Q: What are the two sequences?

A: The target is the Por secretion system C-terminal sorting domain-containing protein from Reichenbachiella agariperforans, possibly just one domain of it: MTAEDGVTIQDWLVTVTVEAEEVLSTSEEVAWSFYPNPVHDILKVKSLKEVTVYVMDLNGHQVLSAQKGTALELDVSGLGQGVYLLIVQDDKRIVSHKIVKEN

The starting binder is an antibody Fv: VH: QVQLQESGAEVMKPGASVKISCKATGYTFTDGSMEWVKQRPGHGLEWIGEIIPKKGRPYYNEKFKGKATFTADTSSNTAYMQLSSLTSEDSAVYYCAREKEDIFYWGQGTTLTVSS VL: DIELTQSPATLSVTPGDSVSLSCRASQSINRFLHWYQQKSHESPRLLIKYANTLASGIPSRFSGSGSGTDFTLSINSVETEDFGMYFCQQDGNRPYTFGGGTKLEIK

The predicted pose of the binder on its target:
């Protein structure tokens, strides 16, 4: 247990969740798709417009370098099993998606 | 120059198994995924599934679970699909295809005939 | 699974005619729909990606439109080399699925 132990991490997670919901514009016209979910090794992200994507853990830490493009293959094989957030940003909005990593 | 070379046509008896190969040249085999597609005469195309050669992880269309098995050999840059317990419904042309970004590269197809 | 329904099944035309081929998805797939041409004894050839983007090297007489569930491939002034099968395909969700095809044949 680090200095960012359960108490601090829990407070951060609550803050991130609230901000993600406030930033998320629930739009039926989200112009991207991602699969598989659950994912073992490679998460495919396809988008009509160029997007920037990255992956955060539930502690709010970015766990993959940001990638930009319209057809992305994210190598998540180095991530531990668990729940993560896929953050997708285009020129209009930032949207958070829950993904499940399985070994 | 990306090329996918499939193994030759096969004639098999019902109940047998067959292994179709797809040799990749002209690109880094571990970069991206390999798709498998079935086409029966007079029918459309059916996606069987894919394999990610870098990790060896297959993903199957539920319709083909138990029928198809994917493997990949990164030392020979070759993907394989085995079809088991063959029936006349398995008679078709089988394609491998590479998807990378906005470019799709198809093999030439392997004709499988299952006949008594 | 997302079903793609193509119509008509066969379209008989004279070179020079303009035609439209329909593909309808059973649920919304945004614009994650692609169009392929397949000539006899050949592998499929990509024509249109993401519903409306012309693939590299494809003549401009081909165009695509639509989003959501209804998609159209249009060919202005059909040429003799255009006869063959046309398929739509979606990759917005797994499993990937294909339409049943439209045969474009000479009248």
């Amino acid at each position: 247990m680090t200095a960012e132990d359960g108490v601090t991490i829990q407070d951060w997670l609550v803050t991130v969740t609230v901000e993600a919901e406030e930033v998320l514009s629930t739009s039926e016209e989200v112009a991207w798709s991602f699969y598989p979910n659950p994912v073992h090794d490679i998460l495919k992200v396809k988008s009509l417009k160029e997007v920037t994507v990255y992956v955060m853990d539930l502690n709010g830490h970015q766990v993959l370098s940001a990638q930009k493009g319209t057809a992305l293959e994210l190598d998540v094989s180095g991530l531990g099993q668990g729940v993560y957030l896929l953050i997708v940003q285009d020129d209009k909005r930032i949207v958070s998606h829950k993904i499940v990593k399985e070994n | 120059q990306v090329q996918l070379q499939e193994s030759g046509a096969e004639v098999m008896k019902p109940g047998a198994s067959v292994k179709i190969s797809c040799k990749a040249t002209g690109y880094t085999f571990t970069d991206g995924s390999m798709e498998w597609v079935k086409q029966r005469p007079g029918h459309g195309l059916e996606w069987i599934g894919e394999i990610i050669p870098k990790k060896g992880r297959p993903y199957y269309n539920e319709k083909f679970k138990g029928k198809a098995t994917f493997t990949a050999d990164t030392s020979s840059n070759t993907a394989y699909m085995q079809l088991s317990s063959l029936t006349s419904e398995d008679s078709a042309v089988y394609y491998c295809a590479r998807e990378k970004e906005d470019i799709f590269y198809w093999g030439q197809g392997t004709t499988l005939t299952v006949s008594s | 699974d997302i079903e793609l329904t193509q119509s008509p099944a066969t379209l008989s035309v004279t070179p020079g005619d303009s035609v439209s081929l329909s593909c309808r998805a059973s649920q919304s797939i945004n614009r994650f729909l692609h169009w392929y041409q397949q000539k006899s004894h050949e592998s499929p050839r990509l024509l249109i990606k993401y519903a409306n983007t012309l693939a590299s090297g494809i003549p401009s007489r081909f165009s695509g439109s639509g989003s959501g569930t209804d998609f159209t491939l249009s060919i202005n002034s059909v040429e003799t080399e255009d006869f063959g099968m046309y398929f739509c395909q979606q990759d917005g969700n797994r499993p990937y699925t294909f339409g049943g095809g439209t045969k474009l044949e000479i009248k």

Q: Where does the antibody sit?

A: On strands and neighbouring loops that present Tyr35, Ile42 and Leu48 among charged residues such as Asp41, Lys44 and Lys46. Target residues have no prefix, while H: and L: mark the heavy and light chains, numbered sequentially along each. All structures and binding outcomes here are computed, not measured. Each step is compared with the parent, the best design so far.

Q: The first step changes L:Gly92 to Val, in CDR-L3. What happens?

A: It is predicted to impair binding. The glycine backbone hydrogen-bonds to Ser33, and the variant has no reliable placement on the target. A branched side chain may crowd that close approach.

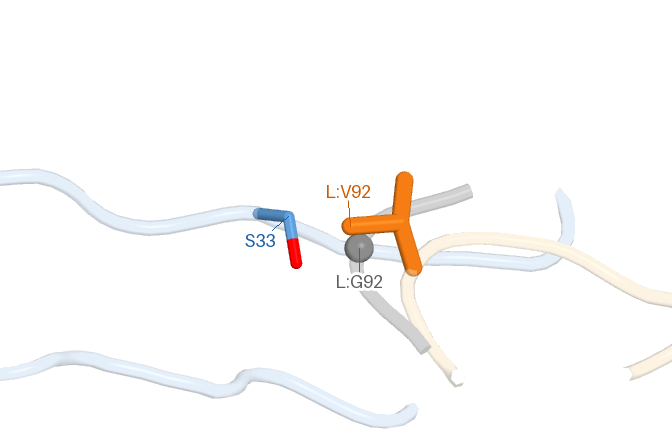
L:Gly92 to Val near Ser33, with the old side chain gray, the new one orange and target residues blue. The close-ups each come from a single predicted structure, whose polar contacts are dashed; the text follows the consensus of the predictions, so the two can differ.

Q: And H:Gly32 to Phe, in CDR-H1?

A: That comes out behind in the prediction. The glycine only grazes Glu73, and with phenylalanine the binding mode is uncertain. The loop may need glycine's small size or flexibility, though the contacts don't settle this.

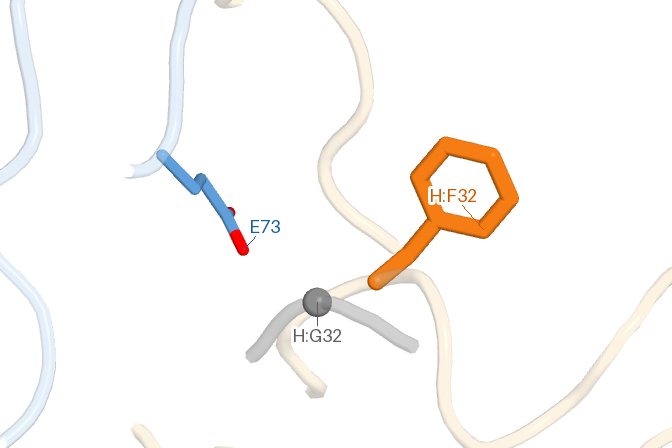
H:Gly32 to Phe, shown with Glu73.

Q: What about L:Asp91 to Trp, in CDR-L3?

A: The change is predicted to be deleterious. The aspartate packs against Lys46 and forms a salt bridge with it, while its backbone hydrogen-bonds to Tyr35. Tryptophan gives no dependable pose, plausibly because Lys46 loses a negative partner.

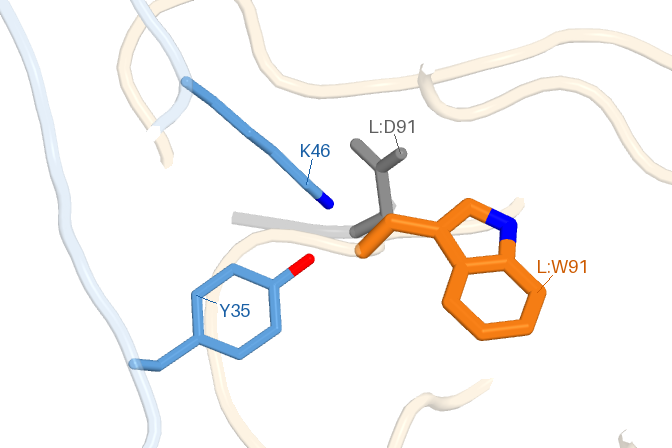
L:Asp91 to Trp, shown with Tyr35 and Lys46.

Q: How does L:Phe32 to Tyr fare, in CDR-L1?

A: It falls behind the parent in the prediction. The phenylalanine lies against Ala31, Trp32, Ser33, Lys46, Ser47 and Leu48. Adding just a hydroxyl leaves the complex unsettled, which suggests a closely fitted spot.

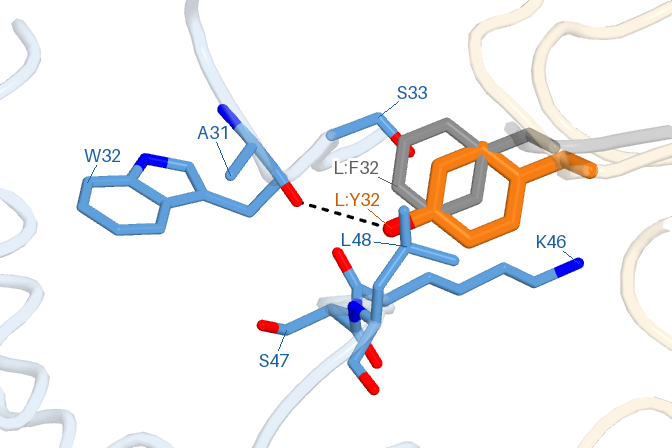
L:Phe32 to Tyr among Ala31, Trp32, Ser33, Lys46, Ser47 and Leu48.

Q: And L:Phe32 to Ile?

A: This too is predicted to impair binding, and no clear pose emerges. Isoleucine is hydrophobic, but shorter and branched. Together with the tyrosine result, that suggests the patch suits the particular shape of a phenyl ring.

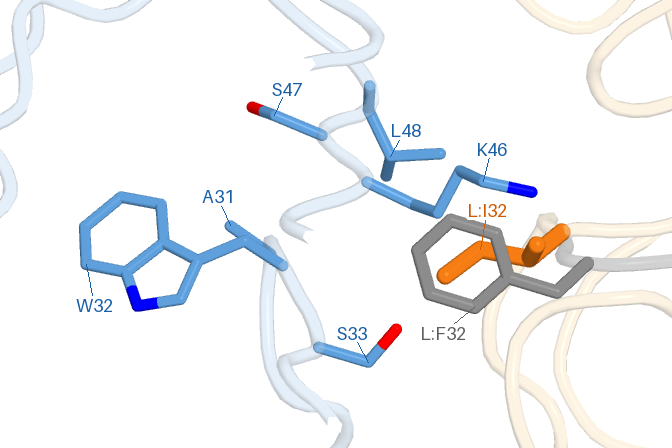
L:Phe32 to Ile among Ala31, Trp32, Ser33, Lys46, Ser47 and Leu48.

Q: What if H:Gly32 goes to Lys and H:Glu101, in CDR-H3, to Met?

A: The pair is predicted to be deleterious. The original residues only brush Glu73 and Ala71, respectively, and the variant cannot be placed with confidence. The result fits a need for glycine at H:32, but either change could be responsible.

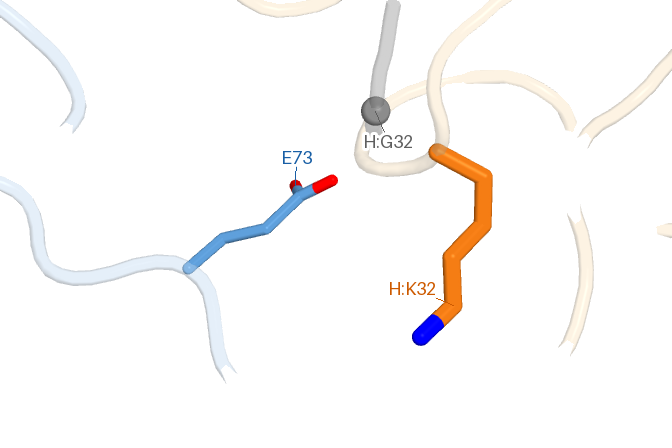
H:Gly32 to Lys, shown with Glu73.

Q: What does L:Asp91 to Gly do?

A: It comes out behind in the prediction, with an uncertain pose. Glycine cannot make the Lys46 salt bridge either. Since both a bulky and a tiny replacement lose ground, the missing carboxylate is the likeliest shared cause.

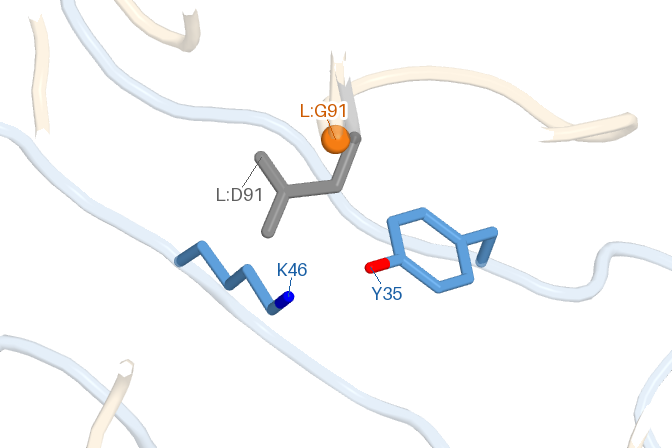
L:Asp91 to Gly laid onto the parent's pose, with Tyr35 and Lys46.

Q: Next is H:Arg57 to Pro, in CDR-H2.

A: Binding is predicted to be impaired. The arginine rests against His40 and pairs its charge with Asp41. Proline removes that charge and constrains the backbone, and either effect could explain why the variant finds no convincing pose.

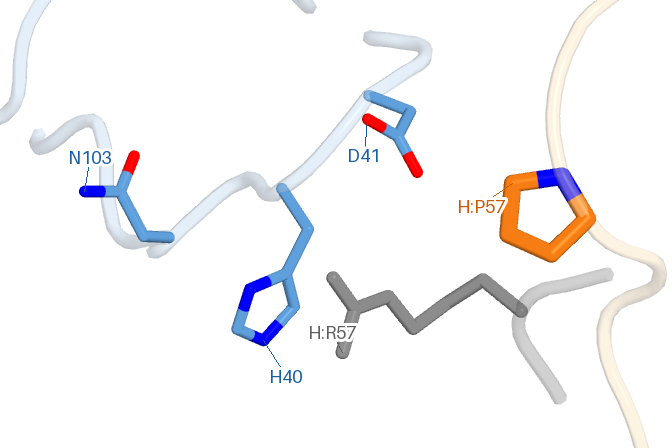
H:Arg57 to Pro, shown with His40, Asp41 and Asn103.

Q: And H:Glu35 to Ile, in CDR-H1?

A: The prediction puts it behind the parent, without a trustworthy pose. The glutamate makes only marginal contact with Lys44, but its negative charge may still help accommodate that lysine, as a hydrocarbon side chain cannot.

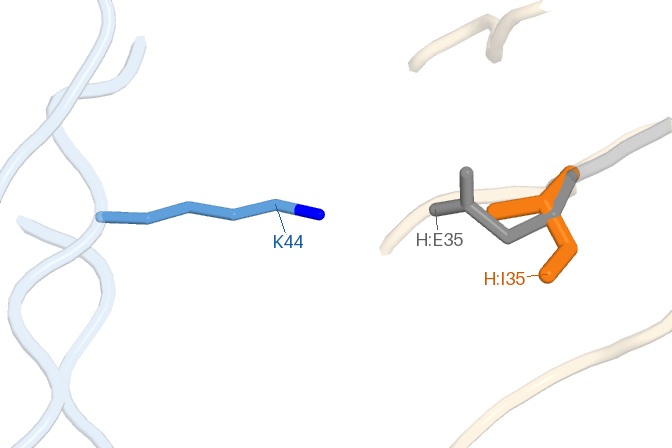
H:Glu35 to Ile laid onto the parent's pose, with Lys44.

Q: What about L:Tyr96 to Phe, in CDR-L3?

A: It is predicted to be deleterious. The tyrosine both packs against Tyr35 and hydrogen-bonds to it. Phenylalanine keeps the ring, yet the pose becomes doubtful, so the hydroxyl appears to matter.

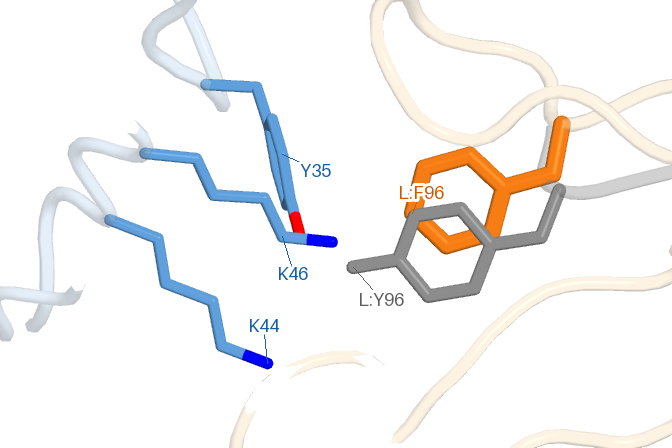
L:Tyr96 to Phe, shown with Tyr35, Lys44 and Lys46.

Q: How about L:Asn30 to Tyr, in CDR-L1?

A: That is predicted to impair binding. The asparagine hydrogen-bonds to the backbone of Val30, whereas the tyrosine variant has no well-defined placement. A large ring may fit poorly where a short amide reaches the target's main chain.

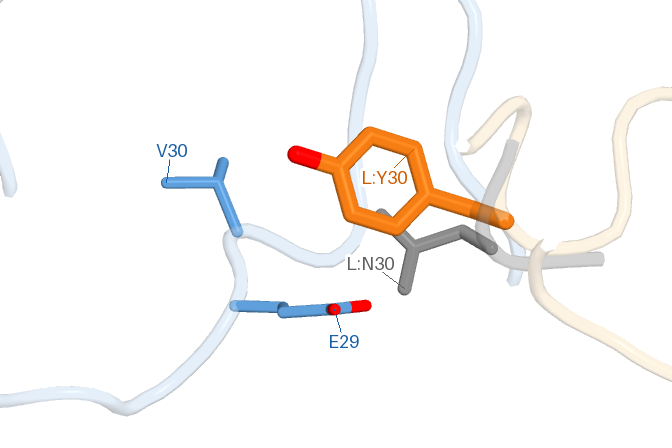
L:Asn30 to Tyr, shown with Glu29 and Val30.

Q: And H:Ile52 to Tyr, in CDR-H2?

A: It is predicted to improve binding and becomes the parent. Isoleucine packs against Ile42. Tyrosine keeps that contact, extends to Asp41 and hydrogen-bonds to Asp75, so a ring with a polar tip seems to suit this hydrophobic spot bordered by acids.

Elsewhere, H:Arg98 gains a salt bridge with Glu73, and hydrogen bonds form from H:Asp102 to Thr70 and from L:Tyr96 to Lys44. H:Lys55 loses its hydrogen bond to Ser77.

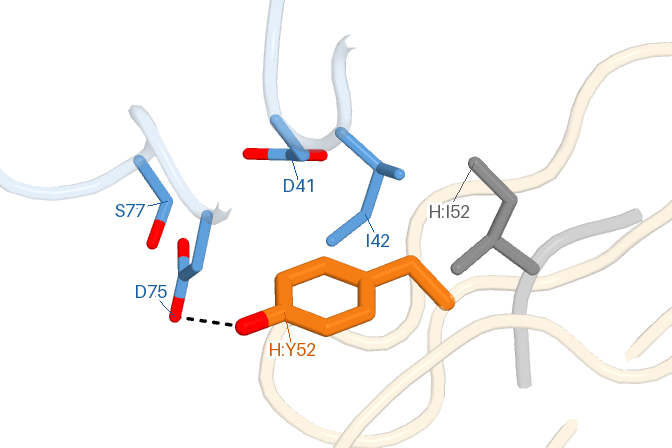
H:Ile52 to Tyr, shown with Asp41, Ile42, Asp75 and Ser77.

Q: On that parent, what of H:Lys55 to Tyr, in CDR-H2, with L:Phe32 to Thr?

A: They come out far behind in the prediction. The lysine lies against Asp41 and Ser77, and the phenylalanine covers Trp32, Ser33 and Lys46 through Leu48. The variant has no reliable pose. Losing the ring probably contributes, as may losing a positive charge beside Asp41, but the effects can't be separated.

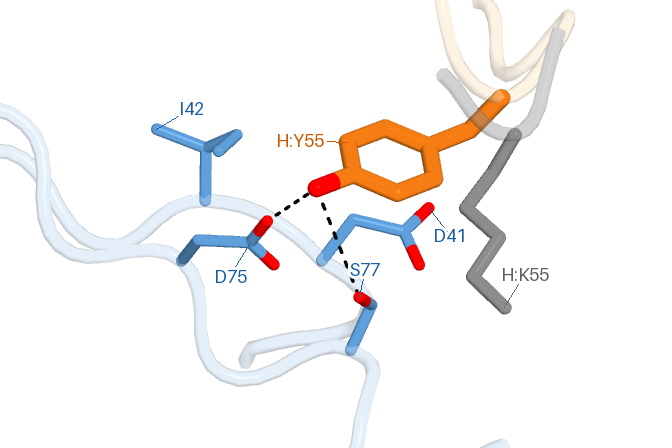
H:Lys55 to Tyr, shown with Asp41, Ile42, Asp75 and Ser77.

Q: And L:Asn30 to Phe together with L:Phe32 to Leu?

A: This is predicted to be strongly deleterious, and the binding mode is unresolved. It removes both the amide that bonds to Val30 and the ring that spans the neighbouring patch. Other single changes at each position also fall behind, so both may contribute.

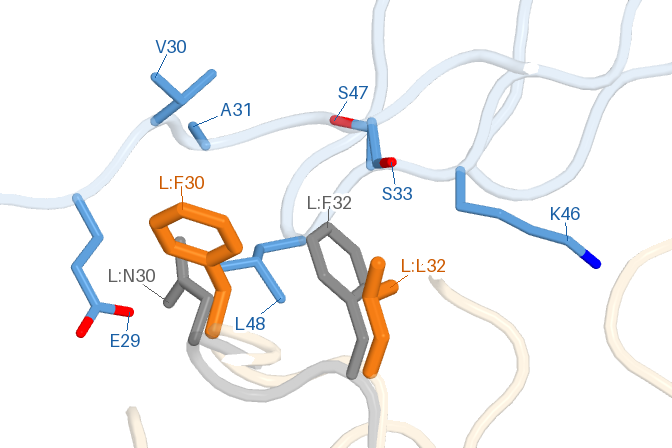
L:Asn30 to Phe and L:Phe32 to Leu laid onto the parent's pose, with Glu29, Val30, Ala31, Ser33, Lys46, Ser47 and Leu48.

Q: What about H:Arg98 to Lys, in CDR-H3, with L:Arg31 to Gly, in CDR-L1?

A: The pair is predicted to be beneficial, and both changes are carried forward. Lysine preserves the salt bridge to Glu73, while glycine gives up most of the arginine's packing against Leu48. L:Tyr50 gains contact with Ser47 and Thr70, H:Asp102 hydrogen-bonds to the Ala71 backbone, and L:Tyr96 loses its bond to Lys44. The loops may settle more closely against the target, but neither change can be credited alone.

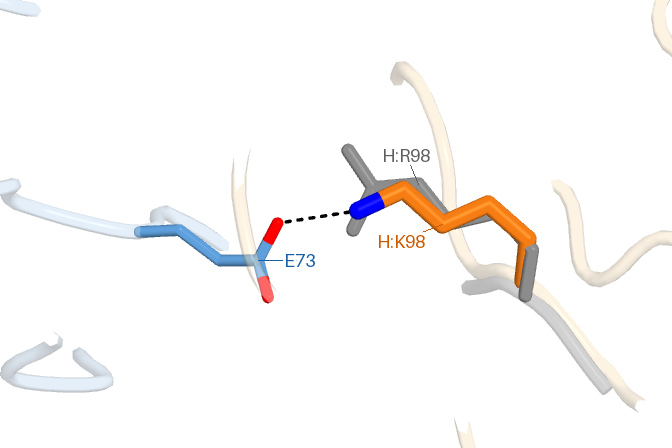
H:Arg98 to Lys, shown with Glu73.

Q: And H:Ser33 to Val, in CDR-H1?

A: It comes out far ahead in the prediction and becomes the parent. The serine, which hydrogen-bonds to Lys44 in the starting design, by now makes a backbone hydrogen bond to Glu73 instead. Valine keeps that bond and adds packing against Ile42, while L:Tyr96 regains its bond to Lys44. The gain plausibly comes from covering more of Ile42 with a compact hydrophobic group.

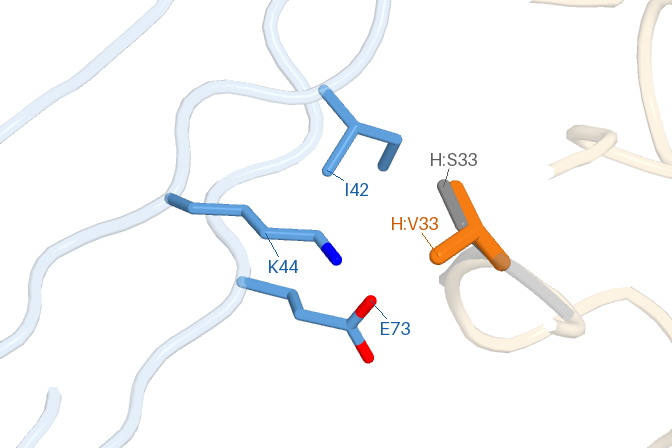
H:Ser33 to Val, shown with Ile42, Lys44 and Glu73.

Q: What happens with H:Lys55 to Pro and H:Asp102 to Arg, the latter in CDR-H3?

A: Together they are predicted to impair binding severely. In the parent, the lysine packs against Asp41 and Ser77, and the aspartate hydrogen-bonds to Thr70. No credible pose remains. Proline may distort its loop and arginine reverses a charge, so either could be the cause.

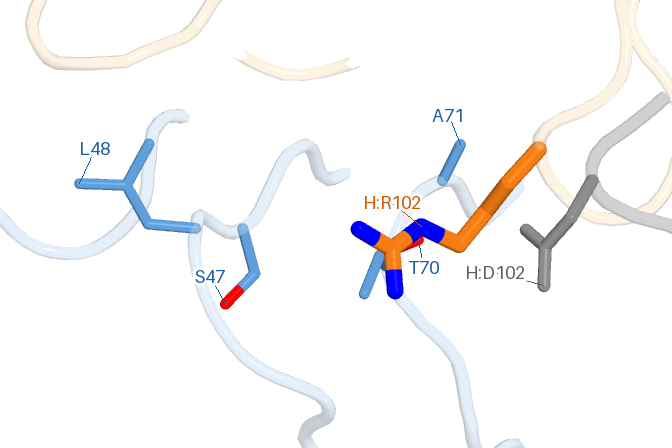
H:Asp102 to Arg laid onto the parent's pose, with Ser47, Leu48, Thr70 and Ala71.

Q: Which design is best overall?

A: The one combining H:Ser33 to Val, H:Ile52 to Tyr, H:Arg98 to Lys and L:Arg31 to Gly. It comes out far ahead of the start in the prediction, with a confidently modelled interface.

Its sequence is: VH: QVQLQESGAEVMKPGASVKISCKATGYTFTDGVMEWVKQRPGHGLEWIGEIYPKKGRPYYNEKFKGKATFTADTSSNTAYMQLSSLTSEDSAVYYCAKEKEDIFYWGQGTTLTVSS VL: DIELTQSPATLSVTPGDSVSLSCRASQSINGFLHWYQQKSHESPRLLIKYANTLASGIPSRFSGSGSGTDFTLSINSVETEDFGMYFCQQDGNRPYTFGGGTKLEIK

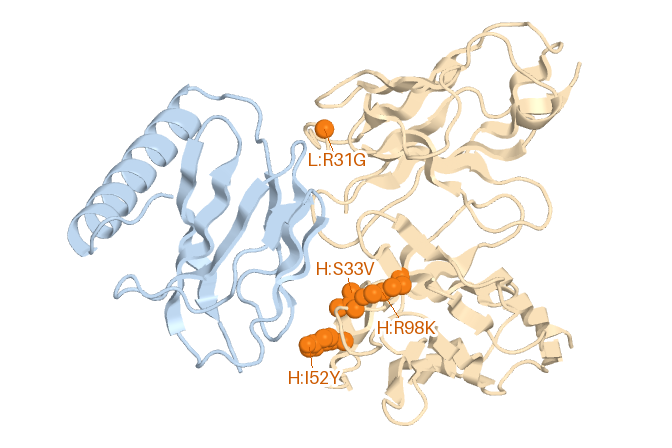
The final complex, with the target pale blue, the binder pale orange and side chains that differ from the start as orange spheres.

Q: So what does this target want from a binder?

A: The predictions favor hydrophobic cover for Ile42, from a compact valine at H:33 and a tyrosine at H:52 that also bonds to Asp75. They favor phenylalanine at L:32, against Trp32, Ser33 and Lys46 through Leu48, and tyrosine at L:96, with its hydroxyl available to Tyr35 and Lys44.

Around these, the modelled charges are complementary. H:Glu35 and H:Glu50 meet Lys44, while L:Asp91 and H:Glu99 meet Lys46. H:Arg57, H:Lys54 and H:Lys98 pair with Asp41, Asp75 and Glu73, respectively. Of these, only H:35, H:57 and L:91 are changed singly.

The predictions argue against removing those three charges, putting bulk in place of the glycines at H:32 and L:92, or placing a large ring at L:30. They also disfavor even conservative replacements for L:Phe32 and L:Tyr96.